User: The target is Antitoxin, with this sequence: MDYKERITASASVMLGKPVIRGTRVTVALLLEKLSEGVTIQELLEAYPHLAKEDILAALSYSADVISREELIES

The starting antibody Fv, numbered sequentially along each chain, is: VH: QVQLVQSGAEVKKPGASVKVSCKASGYTSTENVTHWVRQAPGQGLEWMGRIAMNRGNTKYAPRLQDRVTMTRDTSTSTVYMELSSLRSEDTAVYYCARTEQYGDEPPTGLEYWGQGTTVTVSS VL: DVVMTQSPLSLPVTLGQPASISCKSSQSLLNALGITVLNWFQQRPGQSPRRLIYKASNRASGVPDRFSGSGSGTDFTLKISRVEAEDVGVYYCMQNLKAPWTFGQGTRLEIK

Predicted structure:
Amino acid sequence: MDYKERITASASVMLGKPVIRGTRVTVALLLEKLSEGVTIQELLEAYPHLAKEDILAALSYSADVISREELIES
Amino acid sequence: QVQLVQSGAEVKKPGASVKVSCKASGYTSTENVTHWVRQAPGQGLEWMGRIAMNRGNTKYAPRLQDRVTMTRDTSTSTVYMELSSLRSEDTAVYYCARTEQYGDEPPTGLEYWGQGTTVTVSS
Amino acid sequence: DVVMTQSPLSLPVTLGQPASISCKSSQSLLNALGITVLNWFQQRPGQSPRRLIYKASNRASGVPDRFSGSGSGTDFTLKISRVEAEDVGVYYCMQNLKAPWTFGQGTRLEIK
């Protein structure tokens, strides 16, 4: 999924943290809730202004960010 | 400080459609969600559905999903609700109500309400 | 659908006396984010509904402190400590746990 149309960061919104475009819902918040076992459907019920694709975009963005990290080998 | 102003009363015949508008004034962002709630004469409140301003995504009550359509115009901060194949049972006051996003907290329920639009369906 | 059941449906009260309205849900209203998503609304005669309480116990802006909400899980109460003439109207509870959002049947408060 191409997250670029759905994820944005601006200094004037949530201190520049990545958010779902047009909202103040951070990618970090969505990841935290998913890691606690909250389902995509439960998130969409709590945040009715989001679409499923917004949550998938947050995941895709995060995967891209992590794919660029390097581990130091011993 | 958000005010919701609805279009005027309508009288319709069975089988017709009605389209009610709901315009917001004051501060509005694209992260708001507008809900529609109706109230038949002397009856309680029935949630009809919602539309998010940002993407226009909708969720409708299952009882109405085949007859209701909600749209929005972001340039005028206006939401529309259209109900088709009207029956006498659809005679009601139709309210728009809004939830707002505050920070990253989930929206709370129906914070602002419009004045209501009376729709009368009679033969 | 989440069923919301209010009692009583009719509540005559003497001015200055307390009033209490019960609302029960068919399932817990504690959502996956740890928030209890129960709301109370007042509808005065001829007017739009007005939000009184959200998150079970939080008073909305501009709502007098004689209104209070309590409860958790499936059992909720709206209390008015001293009923005033302007409190006449119908009171509704509403859940926003899952669509379709649903209301109780309403409780008509009248001055006897």

Advisor: Every structure and effect described here is predicted, and none rests on a binding measurement.

User: What does heavy p.Thr30Ile do?

Advisor: Heavy Thr30 only grazes target Gly22. Predicted binding is about the same after the substitution. Isoleucine rests more fully against Gly22, apparently to little benefit, so the starting design remains the current lead.

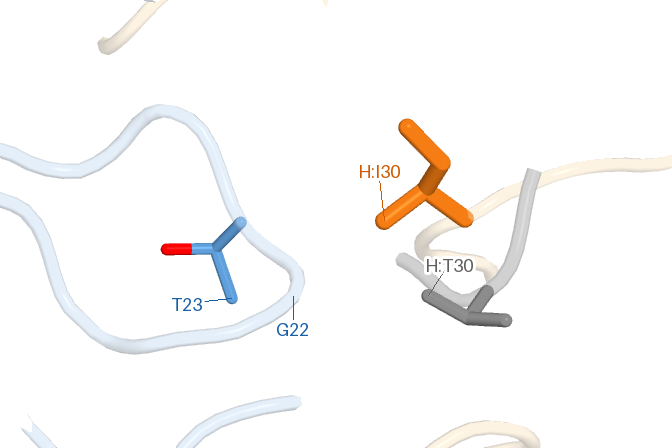
Heavy p.Thr30Ile is shown with the old side chain gray, the new one orange, and target Gly22 and Thr23 blue. Throughout, dashed lines are the polar contacts of just the one model drawn; some don't hold up in repeat predictions, and the text doesn't count them.

User: And heavy p.Thr30Phe/p.Gly103Tyr?

Advisor: Heavy Thr30 brushes target Gly22, and heavy Gly103 brushes target Arg24. This variant is level with the current lead in silico and is set aside. Both aromatic replacements keep those marginal contacts, suggesting that their bulk finds little to grip.

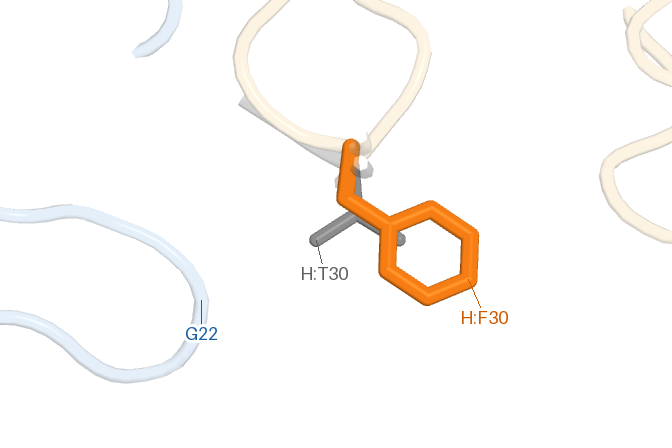
Heavy p.Thr30Phe appears beside target Gly22.

User: What about heavy p.Arg55Asn/p.Asp104Glu?

Advisor: Heavy Arg55 forms a salt bridge with target Asp54 but lies near the like-charged target Arg6. Heavy Asp104 contacts target Met14 and Leu29, and its backbone hydrogen-bonds to Tyr47. The variant is predicted to bind more tightly and becomes the current lead.

Heavy Asn55 hydrogen-bonds to the target His49 backbone. Heavy Glu104 keeps the aspartate's contacts and adds packing and a hydrogen bond with target Thr26. Longer reach and reduced repulsion may outweigh two losses: the salt bridge from heavy Arg50 to target Glu45, and the bond from heavy Asn57 to the target Leu50 backbone. Neither substitution can be credited alone.

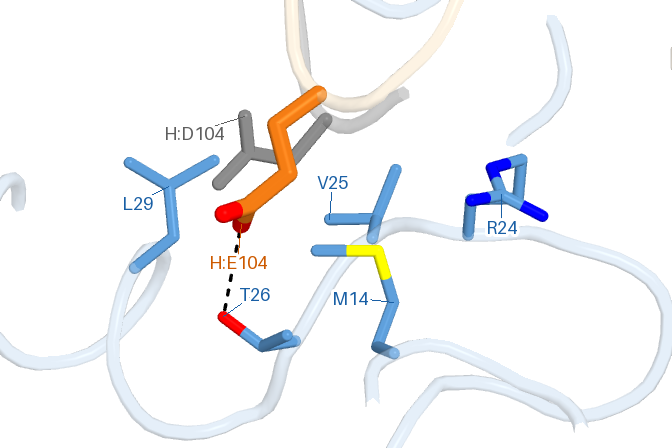
Heavy p.Asp104Glu is shown with target Met14, Arg24, Val25, Thr26 and Leu29.

User: How does heavy p.Glu31Thr fare?

Advisor: Heavy Glu31 lies against target Thr23 and Arg24, hydrogen-bonding to the latter's backbone. The predicted effect is neutral, and the current lead stands. Threonine keeps only the Thr23 contact, but heavy Gln101 takes over the Arg24 interactions, which may compensate.

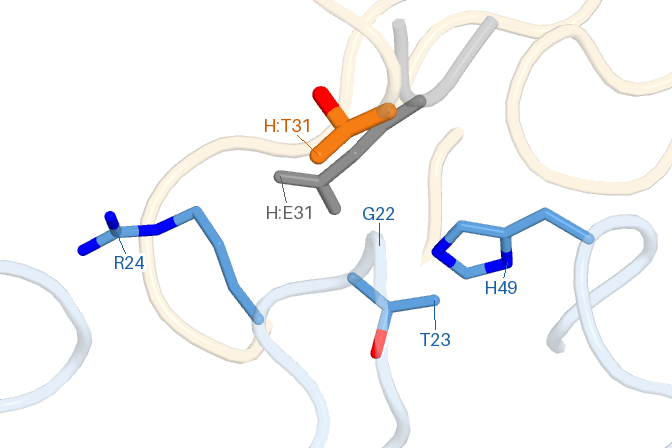
Heavy p.Glu31Thr appears with target Gly22, Thr23, Arg24 and His49.

User: What happens with heavy p.Gly103Asp/light p.Ala99Leu?

Advisor: Heavy Gly103 skims target Arg24, while the light Ala99 backbone hydrogen-bonds to target Glu45. The pair is expected to hurt and is dropped. Heavy Asp103 hardly engages Arg24 despite its opposite charge, and light Leu99 has no consistent target contact. Losing the Glu45 bond may contribute, though the two effects cannot be separated.

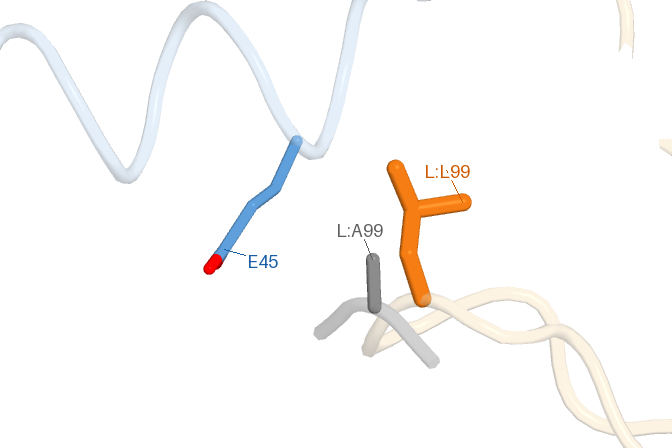
Light p.Ala99Leu is drawn with target Glu45.

User: And heavy p.Val33Ala/p.Asn55Ile?

Advisor: Heavy Val33 sits against target Pro48 and His49, and heavy Asn55 bonds to the His49 backbone. This variant underperforms the current lead in silico and is not kept. Alanine loses Pro48, while isoleucine, whose side chain cannot hydrogen-bond, merely brushes target Arg6, Arg21 and Ala51. Heavy Asn54 also loses its His49 bond, so a looser hold on this loop is a plausible cause.

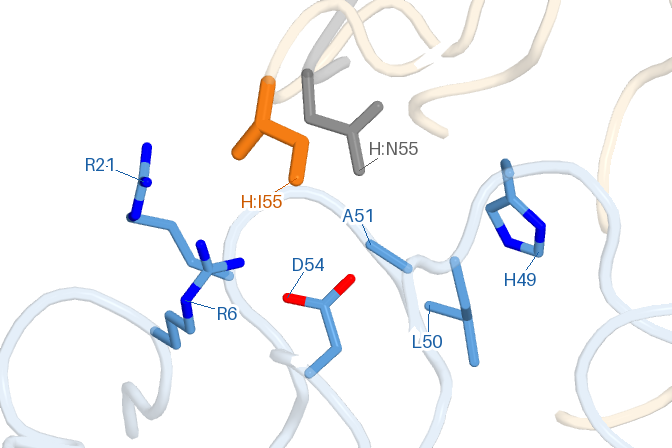
Heavy p.Asn55Ile is shown with target Arg6, Arg21, His49, Leu50, Ala51 and Asp54.

User: What does heavy p.Asn54Leu/p.Pro107Asn do?

Advisor: Heavy Asn54 hydrogen-bonds to the target His49 backbone, and heavy Pro107 lies along target Tyr47, Pro48 and His49. The predicted effect is positive, making this the current lead.

Heavy Leu54 makes only glancing contacts with target Arg21, Gly22, Thr23 and His49. Heavy Asn107 retains Pro48 and forms a backbone-to-backbone hydrogen bond with target Ala46, plausibly using the amide hydrogen that proline lacks. Target Glu45 also regains its salt bridge with heavy Arg50 and gains a hydrogen bond with light Trp101. This variant alone cannot apportion the credit.

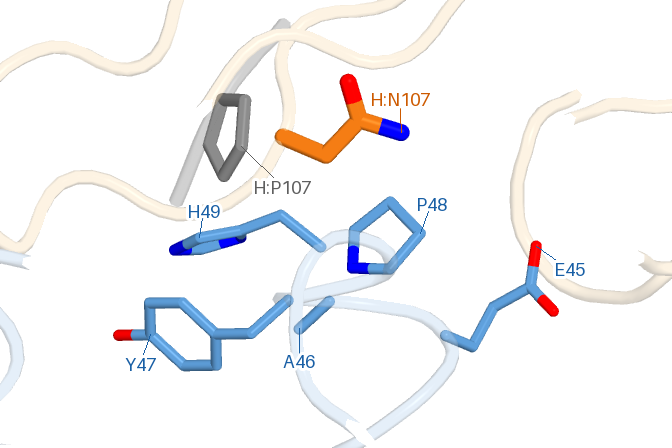
Heavy p.Pro107Asn appears with target Glu45 through His49.

User: How about heavy p.Val33Leu/p.Asn107Asp?

Advisor: Heavy Val33 contacts target Pro48 and His49, while heavy Asn107 touches Pro48 and bonds to the target Ala46 backbone. The variant is predicted to bind far more weakly and is discarded. Both replacements keep these contacts, although light Trp101 loses its bond to target Glu45. The contacts hardly explain so large a drop. Aspartate may be repelled by Glu45, or leucine may crowd the loop.

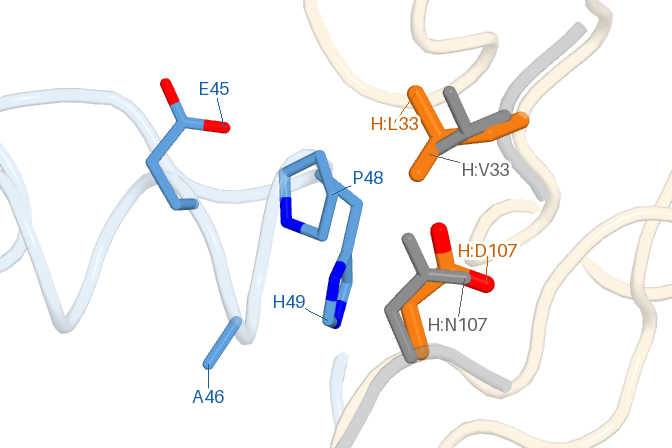
Heavy p.Val33Leu/p.Asn107Asp is shown with target Glu45, Ala46, Pro48 and His49.

User: What about heavy p.Glu31Asp?

Advisor: In the current lead, heavy Glu31 touches target Thr23 and His49. Expected binding scarcely changes, so glutamate stays. The shorter aspartate reaches only His49, suggesting that the Thr23 contact is dispensable.

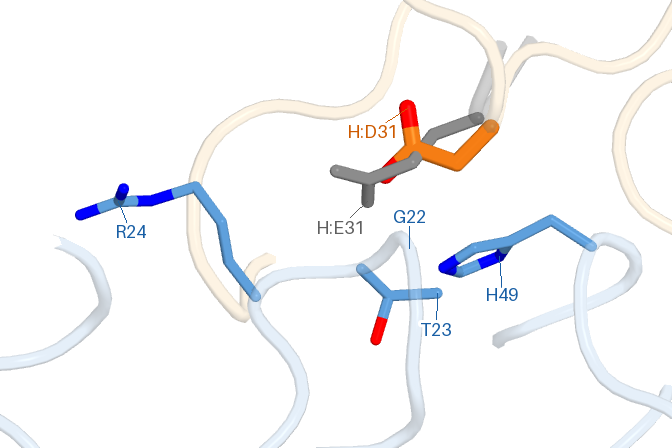
Heavy p.Glu31Asp is drawn with target Gly22, Thr23, Arg24 and His49.

User: And heavy p.Asn55Ser?

Advisor: Heavy Asn55 hydrogen-bonds to the target His49 backbone. In silico the variant roughly ties with the current lead, which is retained. Serine makes no lasting contact, but heavy Leu54 settles against target Gly22 and light Leu33 against target Val38, perhaps offsetting the lost bond.

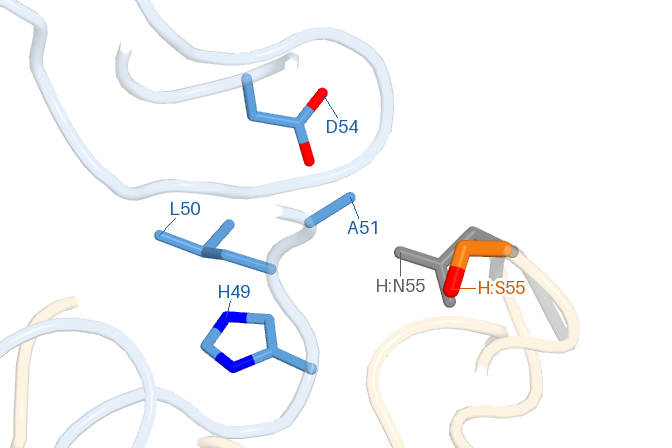
Heavy p.Asn55Ser appears with target His49, Leu50, Ala51 and Asp54.

User: What comes of heavy p.Gln101Tyr/light p.Ala32Arg?

Advisor: Heavy Gln101 rests on target His49, and light Ala32 on target Val38 and Glu42. No real change in binding is predicted, and neither substitution is kept. Tyrosine adds contact with target Pro48. Arginine adds a salt bridge to Glu42 and hydrogen bonds to the backbones of target Glu36 and Gly37. The contacts leave it unclear why these additions bring no gain.

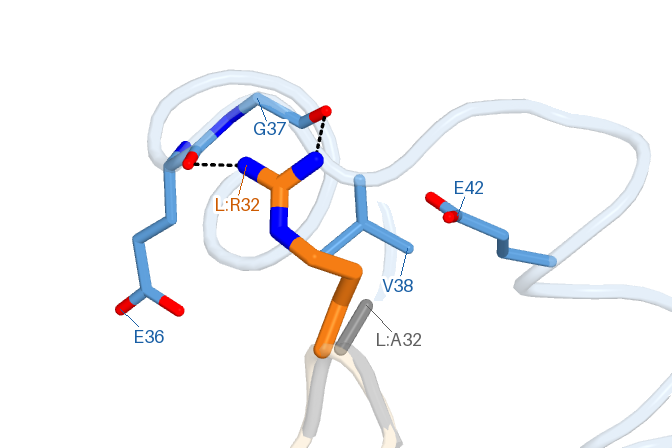
Light p.Ala32Arg is shown with target Glu36, Gly37, Val38 and Glu42.

User: How does heavy p.Glu31Tyr fare?

Advisor: Heavy Glu31 contacts target Thr23 and His49. With tyrosine, the design is predicted to bind worse, so the current lead stands. The ring lies against target Gly22, Thr23 and Arg24 and misses His49. Threonine is tolerated without touching His49, albeit in an earlier design, so bulk seems the likelier problem.

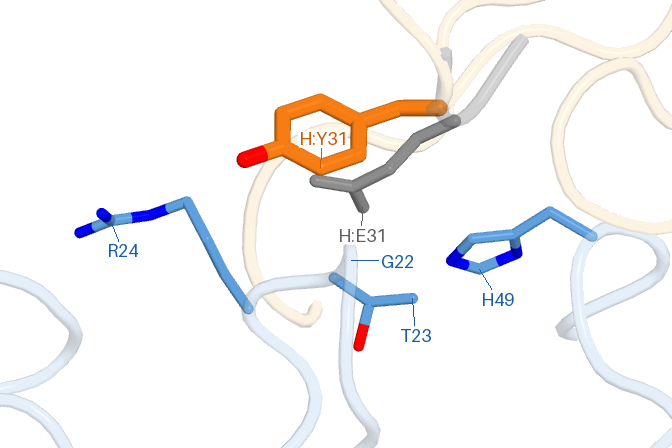
Heavy p.Glu31Tyr appears with target Gly22, Thr23, Arg24 and His49.

User: What about heavy p.Pro106Met/light p.Ala32Asn?

Advisor: Heavy Pro106 leans on target Tyr47, and light Ala32 on target Val38 and Glu42. The predicted effect is negative, and the pair is dropped. Methionine touches target Ala46 instead of Tyr47, while asparagine hydrogen-bonds to Glu42 but leaves Val38. Lost nonpolar packing at either site, or lost proline rigidity, could be responsible.

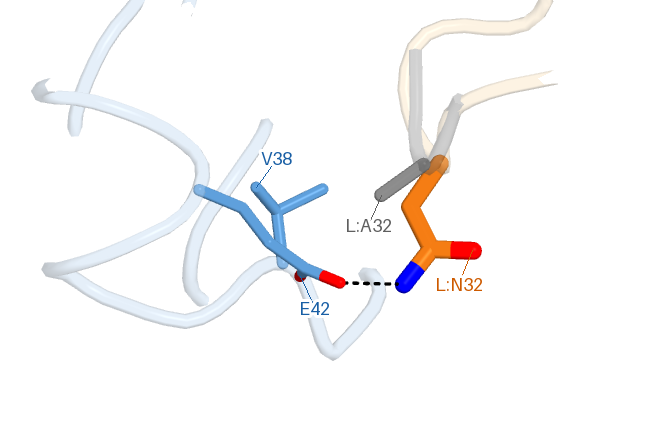
Light p.Ala32Asn is drawn with target Val38 and Glu42.

User: And heavy p.Ala52Ser?

Advisor: Heavy Ala52 sits against target His49. This substitution is expected to help, and the variant becomes the current lead. Serine preserves the packing and adds a hydrogen bond to the His49 backbone. Heavy Leu54 now also rests on His49, and heavy Asn107 gains bonds to the backbones of target Glu45 and Ala46. A small hydroxyl probably secures the loop without crowding it.

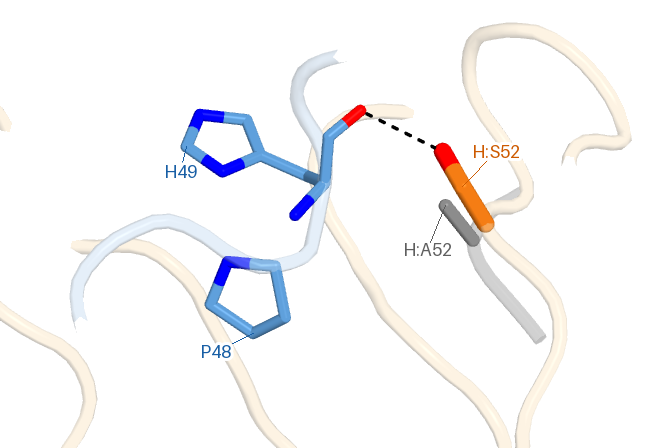
Heavy p.Ala52Ser is shown with target Pro48 and His49.

User: What does heavy p.Asn107Pro do?

Advisor: Heavy Asn107 bonds to the backbones of target Glu45 and Ala46 and touches Pro48. The reversion is predicted to bind more weakly, so asparagine stays. Proline contacts target Tyr47 and Pro48 but cannot donate hydrogen bonds, and heavy Glu104 loses packing against target Val25 and Thr26. This isolates a benefit of asparagine, probably from its hydrogen bonding.

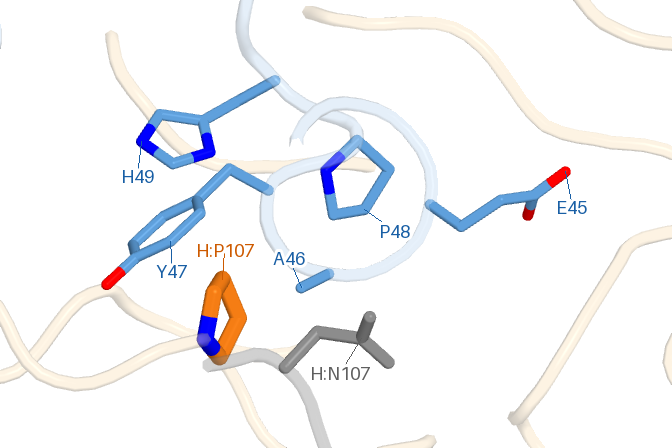
Heavy p.Asn107Pro appears with target Glu45 through His49.

User: Which design is best overall?

Advisor: The best carries heavy p.Ala52Ser/p.Asn54Leu/p.Arg55Asn/p.Asp104Glu/p.Pro107Asn. It is predicted to bind far better than the starting design, and its interface is modelled with confidence. Its sequence is: VH: QVQLVQSGAEVKKPGASVKVSCKASGYTSTENVTHWVRQAPGQGLEWMGRISMLNGNTKYAPRLQDRVTMTRDTSTSTVYMELSSLRSEDTAVYYCARTEQYGEEPNTGLEYWGQGTTVTVSS VL: DVVMTQSPLSLPVTLGQPASISCKSSQSLLNALGITVLNWFQQRPGQSPRRLIYKASNRASGVPDRFSGSGSGTDFTLKISRVEAEDVGVYYCMQNLKAPWTFGQGTRLEIK

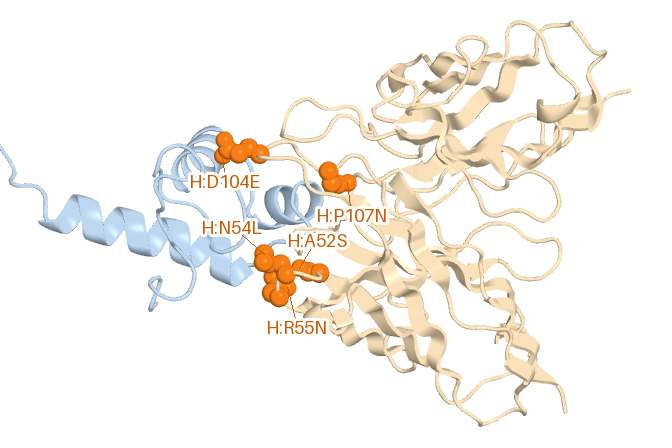
The final complex shows the target pale blue, the binder pale orange, and the substituted side chains as orange spheres.

User: What does this target want from a binder?

Advisor: The predictions favor compact hydrogen-bond donors facing the target backbone from Glu45 to His49. Heavy Ser52 and Asn107 have the clearest support. Heavy Glu104, reaching target Thr26, and a neutral heavy Asn55 are favored as a pair, with serine also tolerated at heavy position 55.

Around them, heavy Val33, Leu54, Gln101 and Pro106 provide packing on target Tyr47 to His49. Nonpolar light Ala32 and Leu33 cover target Val38, Glu42, Ala46 and Tyr47. Heavy Arg50, light Trp101 and the light Ala99 backbone hold target Glu45.

The predictions argue against proline at heavy position 107 and tyrosine at heavy 31. Paired substitutions also cast doubt, less directly, on aspartate at heavy 107, resizing heavy Val33, isoleucine at heavy 55, methionine at heavy 106 and leucine at light 99. Extra bulk at heavy 30, on the rim, brings no predicted gain.